Researcher: The target is a DUF6894 family protein from Microvirga: MPQYNFVICNSRGRAKYPRSFDLPDIEAARHAALKIARVFTEVVPFWRGLPPEQKSDFVVEIVDEAGETTLTVPFRDVDELKP

The starting nanobody, numbered sequentially rather than by an antibody scheme, is: QVQLQESGGGLEQPGGSLRLSCATSGVTGKILEPGWYRQAPGKQRELVATFIGEDLIWYADFVEGRFTISRDNAKNTVYLQMNGLRPEDTAVYYCHAEIYDSRTGRYEQYWGQGTQVTVSS

In silico complex, binder last:
């Protein structure tokens, strides 16, 4: 299975998830990125401490084994996930 | 009482290196989101690097891979290794952390007094 890395970032900074994921395709990787974003917005104190105007430009970048960003998933897309 | 004490600042040439340390004392609880901020004269304080999870680290984009945050939990100490220093890195660097206070039931914010980093042109 292809290996993917995930980077949470915005216009000011970034955090790379410390582990990679073996996922069957880019659609599975996008689903994982959405779950990462949802957890970040629900449980990470750093997020809760941000002013609202700084929350709108967060994305998850999906990075392949060659180090290339293959997809960028905006945090706003988490609404597509089921409850 | 909780205290954060920075050390390791100084004067460097462009391209040089410094290692900052922040020792935290007086802590009986968990230290959350230890990190580094900086403030240059006439500018607002800005985040440099911070832990936002056990192994998850947020870096500001201006760091550009030049700085590395690390910590030694046994010593309640956080470090900032600064390489490739530039004149625009000149600032007072502040250590910050959120530390749980069982008396208030909340995480409270703590700041060090700052350490000066000067990079000559």
């Amino acid at each position: 299975m292809p290996q993917y890395n995930f980077v949470i970032c915005n216009s000011r900074g970034r955090a790379k998830y410390p582990r990679s994921f073996d996922l069957p395709d880019i659609e599975a990787a996008r689903h994982a990125a959405l779950k990462i974003a949802r957890v970040f917005t629900e449980v990470v104190p750093f997020w809760r401490g941000l002013p609202p105007e700084q929350k709108s430009d967060f994305v998850v970048e999906i990075v392949d084994e060659a180090g290339e960003t293959t997809l960028t998933v905006p945090f706003r897309d988490v609404d597509e996930l089921k409850p | 009482q909780v205290q954060l004490q920075e050390s390791g600042g100084g004067l460097e040439q462009p391209g040089g290196s410094l290692r900052l340390s922040c020792a935290t004392s007086g802590v009986t609880g968990k230290i959350l989101e230890p990190g580094w901020y900086r403030q240059a004269p006439g500018k607002q304080r800005e985040l440099v690097a911070t832990f936002i999870g056990e192994d998850l680290i947020w870096y500001a984009d201006f760091v550009e891979g030049r700085f590395t945050i690390s910590r030694d939990n046994a010593k309640n100490t956080v470090y900032l290794q600064m390489n490739g220093l530039r004149p625009e890195d000149t600032a007072v660097y502040y250590c910050h952390a959120e530390i749980y206070d069982s008396r208030t039931g909340r995480y409270e914010q703590y700041w060090g007094q700052g350490t000066q980093v000067t990079v000559s042109s």

Modeller: Every structure and change in binding here is predicted, not measured.

Researcher: Is swapping the binder's Asp55 to Asn, Ile57 to Leu and Tyr59 to Arg bad news?

Modeller: Yes, predicted binding suffers badly, so the starting design remains the incumbent. These CDR2 positions keep their contacts, including the backbone hydrogen bond from 59 to target Arg14, though binder Thr50 leaves target Phe46. Arg59 might repel Arg14, but the contacts don't establish that.

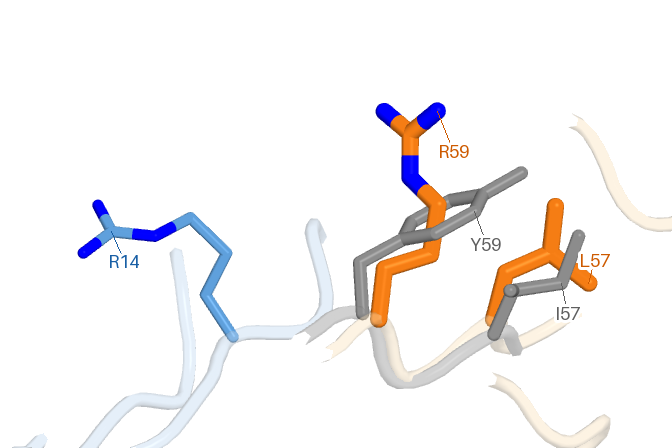
Tyr59 to Arg and Ile57 to Leu near Arg14, with old side chains gray, new ones orange and target residues blue. Throughout, dashed lines are the polar contacts of just the one model drawn; some don't hold up in repeat predictions, and the text doesn't count them.

Researcher: Which way does binding move with Leu32 to Val, Ile57 to Leu and Tyr59 to Asn?

Modeller: Sharply downward, in the prediction. Asn59 keeps the backbone bond and Val32, in CDR1, grazes target Pro45. The contacts leave the drop unexplained.

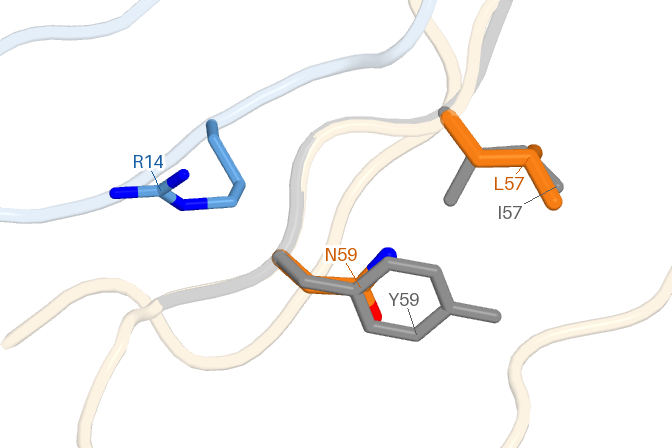
Tyr59 to Asn and Ile57 to Leu beside target Arg14.

Researcher: What happens with Glu33 to Asp, Glu54 to Asp and Arg106 to Glu?

Modeller: Modelled binding gets much weaker. Asp33 still hydrogen-bonds to target Phe46's backbone but loses Glu33's packing against Pro45 and Phe46, perhaps through shorter reach. The other positions make no lasting contact.

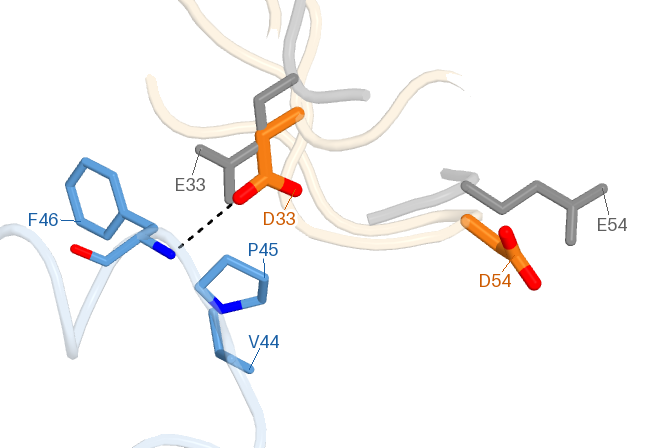
Glu33 to Asp and Glu54 to Asp, with target Pro45 and Phe46.

Researcher: Do Glu33 to Tyr, Asp55 to Val and Trp58 to Met hurt?

Modeller: Yes, predicted binding collapses, with no reliable placement. Binder Trp58 normally lies against target Ile8, Cys9, Asn10, Gly13, Arg14, Ala15, Phe46 and Phe58. Flexible methionine probably cannot replace that broad ring.

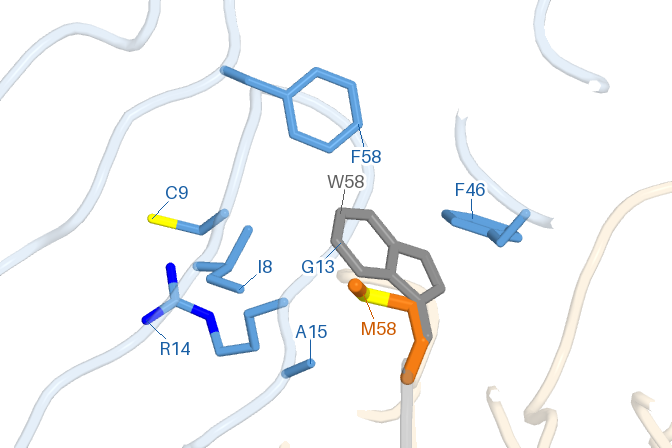
Trp58 to Met overlaid on the incumbent's pose, near target Ile8, Arg14 and Phe46.

Researcher: Which direction for Asp55 to Gly, Trp58 to Gln and Tyr59 to Phe?

Modeller: Steeply down, with no trustworthy predicted arrangement. Glutamine offers a polar amide to a largely nonpolar patch, and glycine removes the side chain resting on target Pro18. Either could contribute.

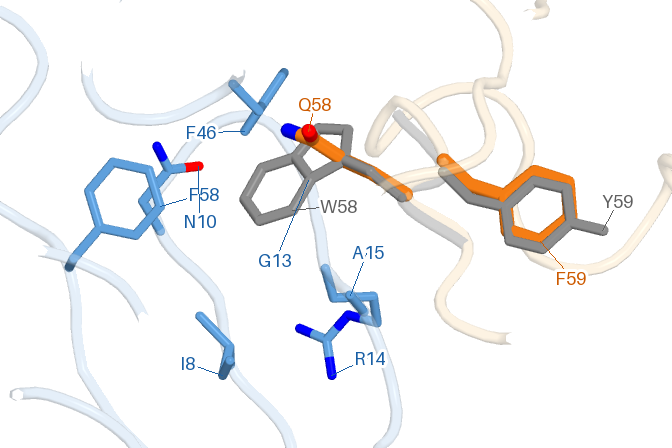
Trp58 to Gln and Tyr59 to Phe overlaid on the incumbent's pose, near target Arg14 and Phe46.

Researcher: What if we go with Leu56 to Ala and Tyr59 to Arg?

Modeller: Expected binding weakens greatly. Leu56 sits against target Ala15 and Tyr17, whereas little alanine only skims Lys16 and Pro18. Binder Glu98 gains a salt bridge to target Arg48, apparently not enough to compensate.

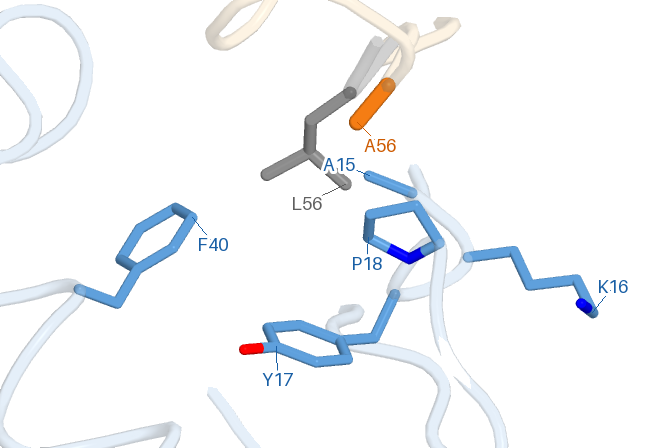
Leu56 to Ala beside target Ala15, Tyr17 and Pro18.

Researcher: Are Ile52 to Leu, Leu56 to Glu and Trp58 to Leu harmful?

Modeller: Yes, severely in the prediction, which leaves the docking uncertain. Ile52 normally contacts target Phe40 and Phe46, so this mutant reshapes that packing, adds charge where leucine sat and removes the tryptophan.

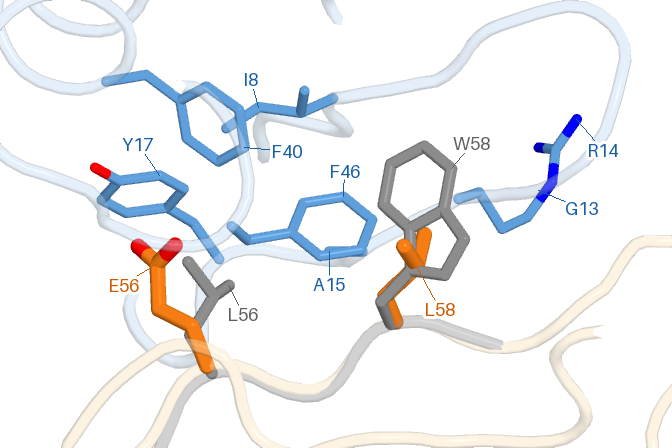
Trp58 to Leu and Leu56 to Glu overlaid on the incumbent's pose, near target Ala15, Tyr17 and Phe46.

Researcher: Where do Asp55 to Glu, Leu56 to Val and Tyr59 to Ile take binding?

Modeller: Far downward, as computed. Glu55 forms a salt bridge with target Arg19, but the binder shifts, Val56 and Ile59 disengage, and Trp58 loses target Ile8. The new charge pair seems a poor trade.

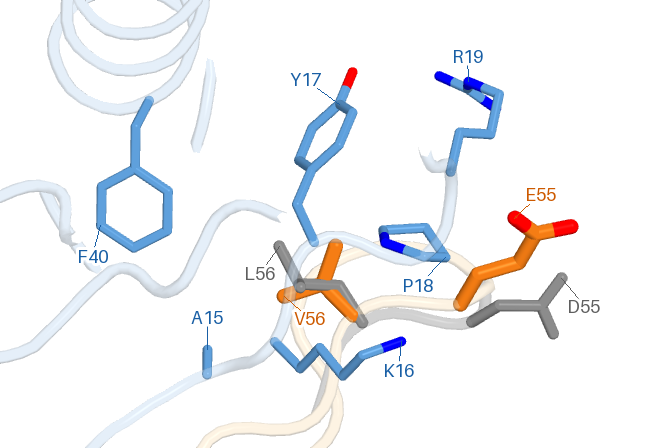
Leu56 to Val and Asp55 to Glu near target Tyr17, Pro18 and Arg19.

Researcher: What comes of Thr50 to Met, Ile52 to Met and Trp58 to Asp?

Modeller: Predicted binding plummets, and no convincing complex emerges. All these positions touched target Phe46, and burying aspartate's charge there is probably costly.

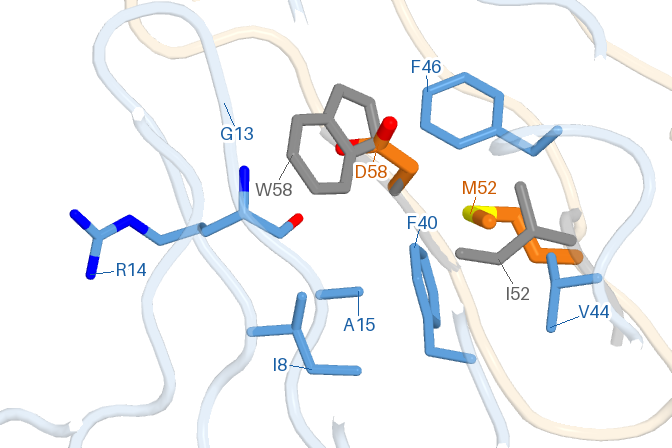
Trp58 to Asp and Ile52 to Met overlaid on the incumbent's pose, near target Phe40 and Phe46.

Researcher: Are Leu32 to Arg, Thr50 to Ile and Ile52 to Asn bad news?

Modeller: Yes, modelled binding suffers. Arg32 approaches the like-charged target Arg48, and polar Asn52 keeps Phe46 but loses Phe40. Binder positions 33, 47 and 50 all release Phe46, suggesting a looser grip on that ring.

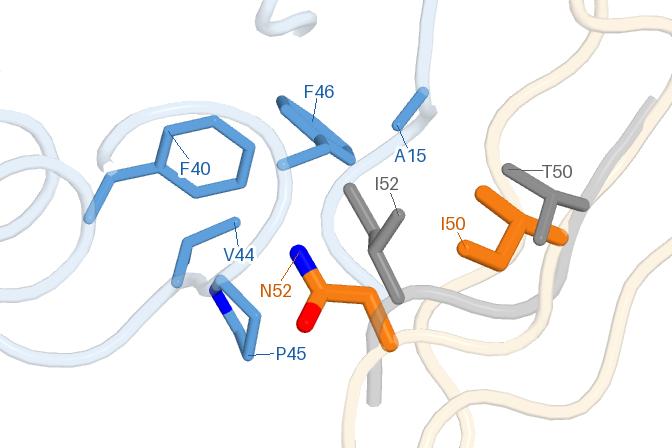
Ile52 to Asn and Thr50 to Ile near target Phe40 and Phe46.

Researcher: Which way with Leu32 to Ala, Glu33 to Gln and Pro34 to Leu?

Modeller: Upward: predicted binding improves, and this mutant becomes the incumbent. Ala32 meets target Pro45, where leucine had no stable contact, and CDR3's Tyr107 joins it. Gln33 stays against Phe46 but gives up Pro45 and the hydrogen bond; Leu34 makes no contact. CDR1 may fit this helical patch better, though no single swap can claim the gain.

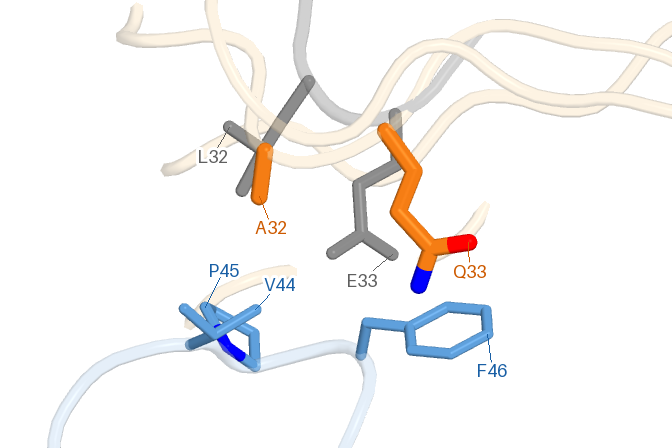
Glu33 to Gln and Leu32 to Ala beside target Pro45 and Phe46.

Researcher: What happens if we add Glu98 to Lys, Thr104 to Leu and Glu108 to Tyr?

Modeller: Expected binding improves, so these CDR3 swaps join the incumbent. Glu98 only brushed target Pro45, while lysine, a hydrogen-bond donor, bonds to its backbone. That may help, though Leu104 and Tyr108 could act without touching the target.

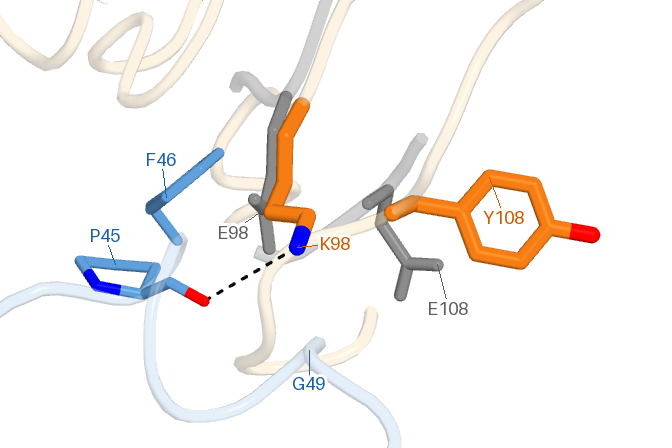
Glu98 to Lys and Glu108 to Tyr, with target Pro45 and Phe46.

Researcher: Do Trp58 to Phe and Tyr107 to Val do damage?

Modeller: Yes, predicted binding falls drastically, without a dependable pose. The smaller ring may not span tryptophan's patch, and valine may not reach target Pro45 as tyrosine did.

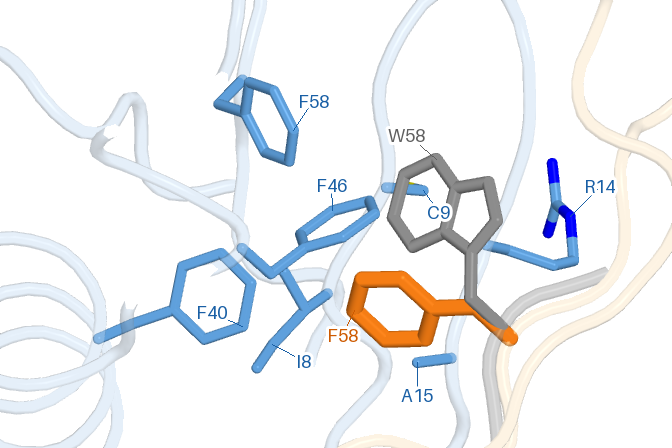
Trp58 to Phe overlaid on the incumbent's pose, near target Ile8, Phe46 and Phe58.

Researcher: Which direction for Leu56 to Ile and Lys98 to Leu?

Modeller: Downward in the prediction. Leu56, now against target Ala15 and Phe40, gives way to an isoleucine that meets Pro18 instead, perhaps because it branches earlier. Leu98 touches Pro45 but its side chain cannot hydrogen-bond.

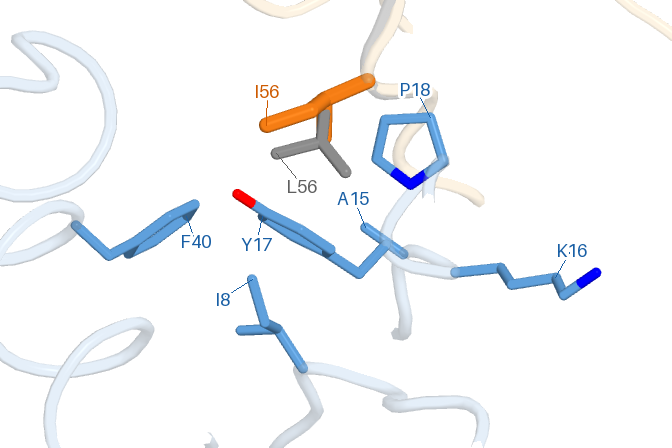
Leu56 to Ile near target Ala15, Pro18 and Phe40.

Researcher: What about Gln33 to Ser, Lys98 to Arg and Leu104 to Tyr?

Modeller: Computed binding gets much weaker. Short Ser33 hardly reaches target Phe46, and Arg98 merely skims Pro45 and Gly49, without the hydrogen bond. Keeping the positive charge doesn't preserve lysine's contact.

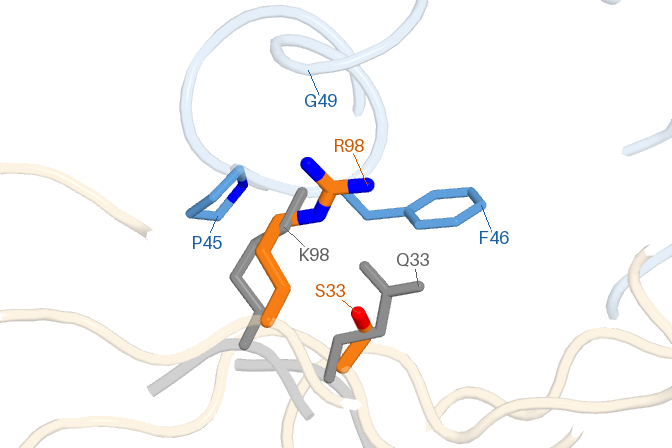
Lys98 to Arg and Gln33 to Ser near target Pro45, Phe46 and Gly49.

Researcher: Are Gln33 to Phe, Trp58 to Phe and Tyr59 to Asp detrimental?

Modeller: Yes, heavily so in the prediction, with placement unresolved. The lost contacts can't be traced, but phenylalanine at 58 now fares poorly with different partners, suggesting that aromaticity alone is insufficient.

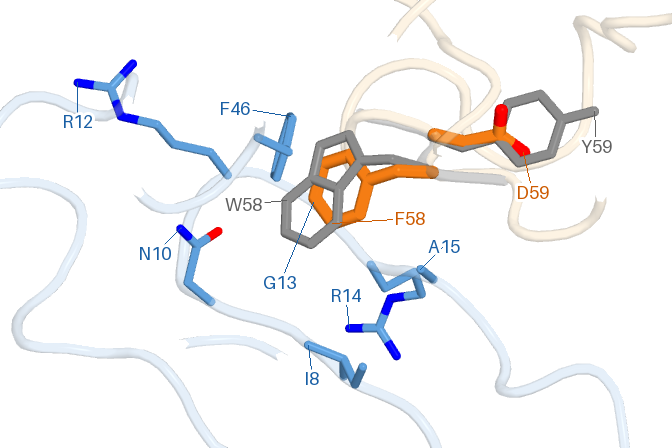
Trp58 to Phe and Tyr59 to Asp overlaid on the incumbent's pose, near target Arg14 and Phe46.

Researcher: How does binding move with Gln33 to Ala and Lys98 to Glu?

Modeller: Down, as modelled. Ala33 loses target Phe46, as does binder Thr50, and Glu98 rests against Pro45 without lysine's hydrogen bond. Position 33 again seems to need reach.

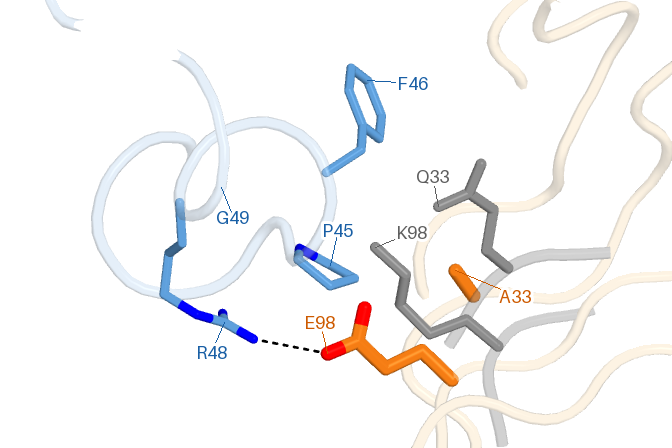
Lys98 to Glu and Gln33 to Ala near target Pro45, Phe46 and Arg48.

Researcher: What happens with Ile52 to Tyr and Leu56 to Phe?

Modeller: Predicted binding gets far weaker. Tyr52 adds target Val44 and Pro45, and Phe56 spreads over Ile8, Tyr17, Val39, Phe40 and Val43. But binder Gln33, Leu47 and Thr50 all lose Phe46, so the bulky rings may prop the interface open.

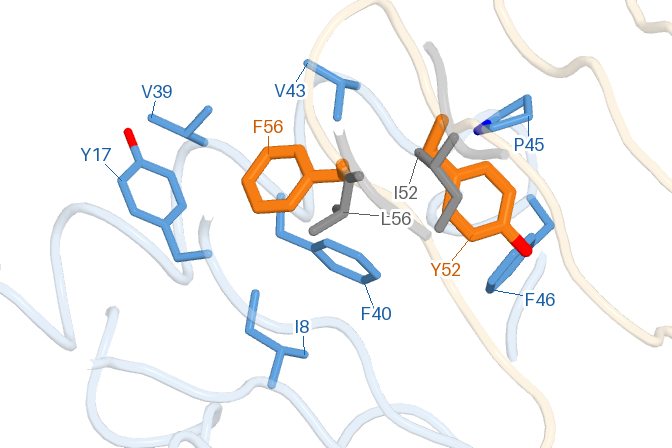
Leu56 to Phe and Ile52 to Tyr near target Tyr17, Phe40 and Phe46.

Researcher: Are Gly53 to Ser and Gln109 to Asp bad news?

Modeller: No, predicted binding rises, and both swaps are kept. Neither residue holds onto the target, while Thr50's contact with target Phe46 and Lys98's hydrogen bond disappear. The contacts don't explain the gain, though serine might stiffen CDR2.

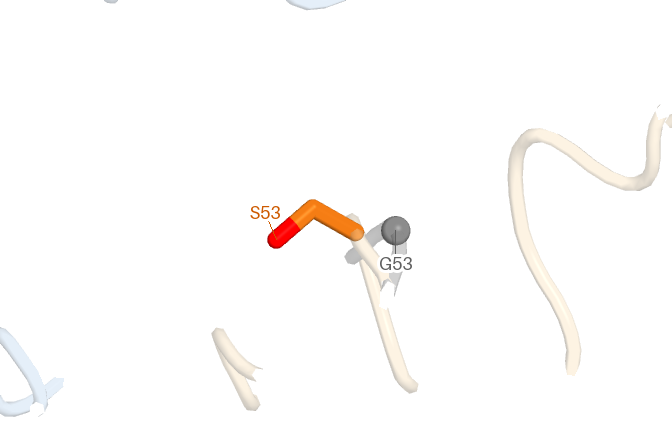
Gly53 to Ser, with no target residue close enough to draw.

Researcher: Which design is best overall?

Modeller: That last mutant, predicted to bind far better than the start, with a confidently modelled interface: QVQLQESGGGLEQPGGSLRLSCATSGVTGKIAQLGWYRQAPGKQRELVATFISEDLIWYADFVEGRFTISRDNAKNTVYLQMNGLRPEDTAVYYCHAKIYDSRLGRYYDYWGQGTQVTVSS

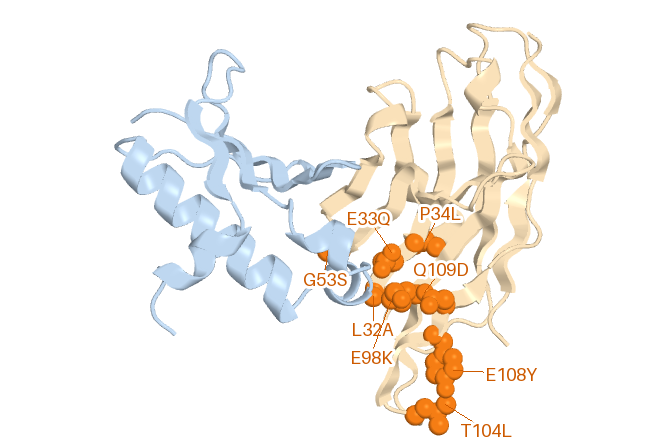
The final complex, with target pale blue, binder pale orange and changed side chains as orange spheres.

Researcher: What does this target want from a binder?

Modeller: The predictions favor tryptophan at 58, bridging the target's strand residues and Phe46; every mutant replacing it loses a reliable pose. They favor medium aliphatic side chains around it, with Ile52 on target Phe40 and Phe46, Leu56 on Ala15 and Phe40, and framework Leu47 on Phe46.

Binder Tyr59 hydrogen-bonds through its backbone to target Arg14, while Asp61 salt-bridges Arg14 and bonds to Arg12's backbone, and Asp55 rests on Pro18. At the helical patch, the favored combination is small Ala32 and aromatic Tyr107 against target Pro45, with longer Gln33 against Phe46. Lysine is preferred at 98, although its hydrogen bond appears dispensable.

The predictions argue against shortening 33 or 56, replacing Tyr59, putting arginine at 32 near target Arg48, and crowding 52 and 56 with rings. Since the swaps come in groups, these preferences remain inferences.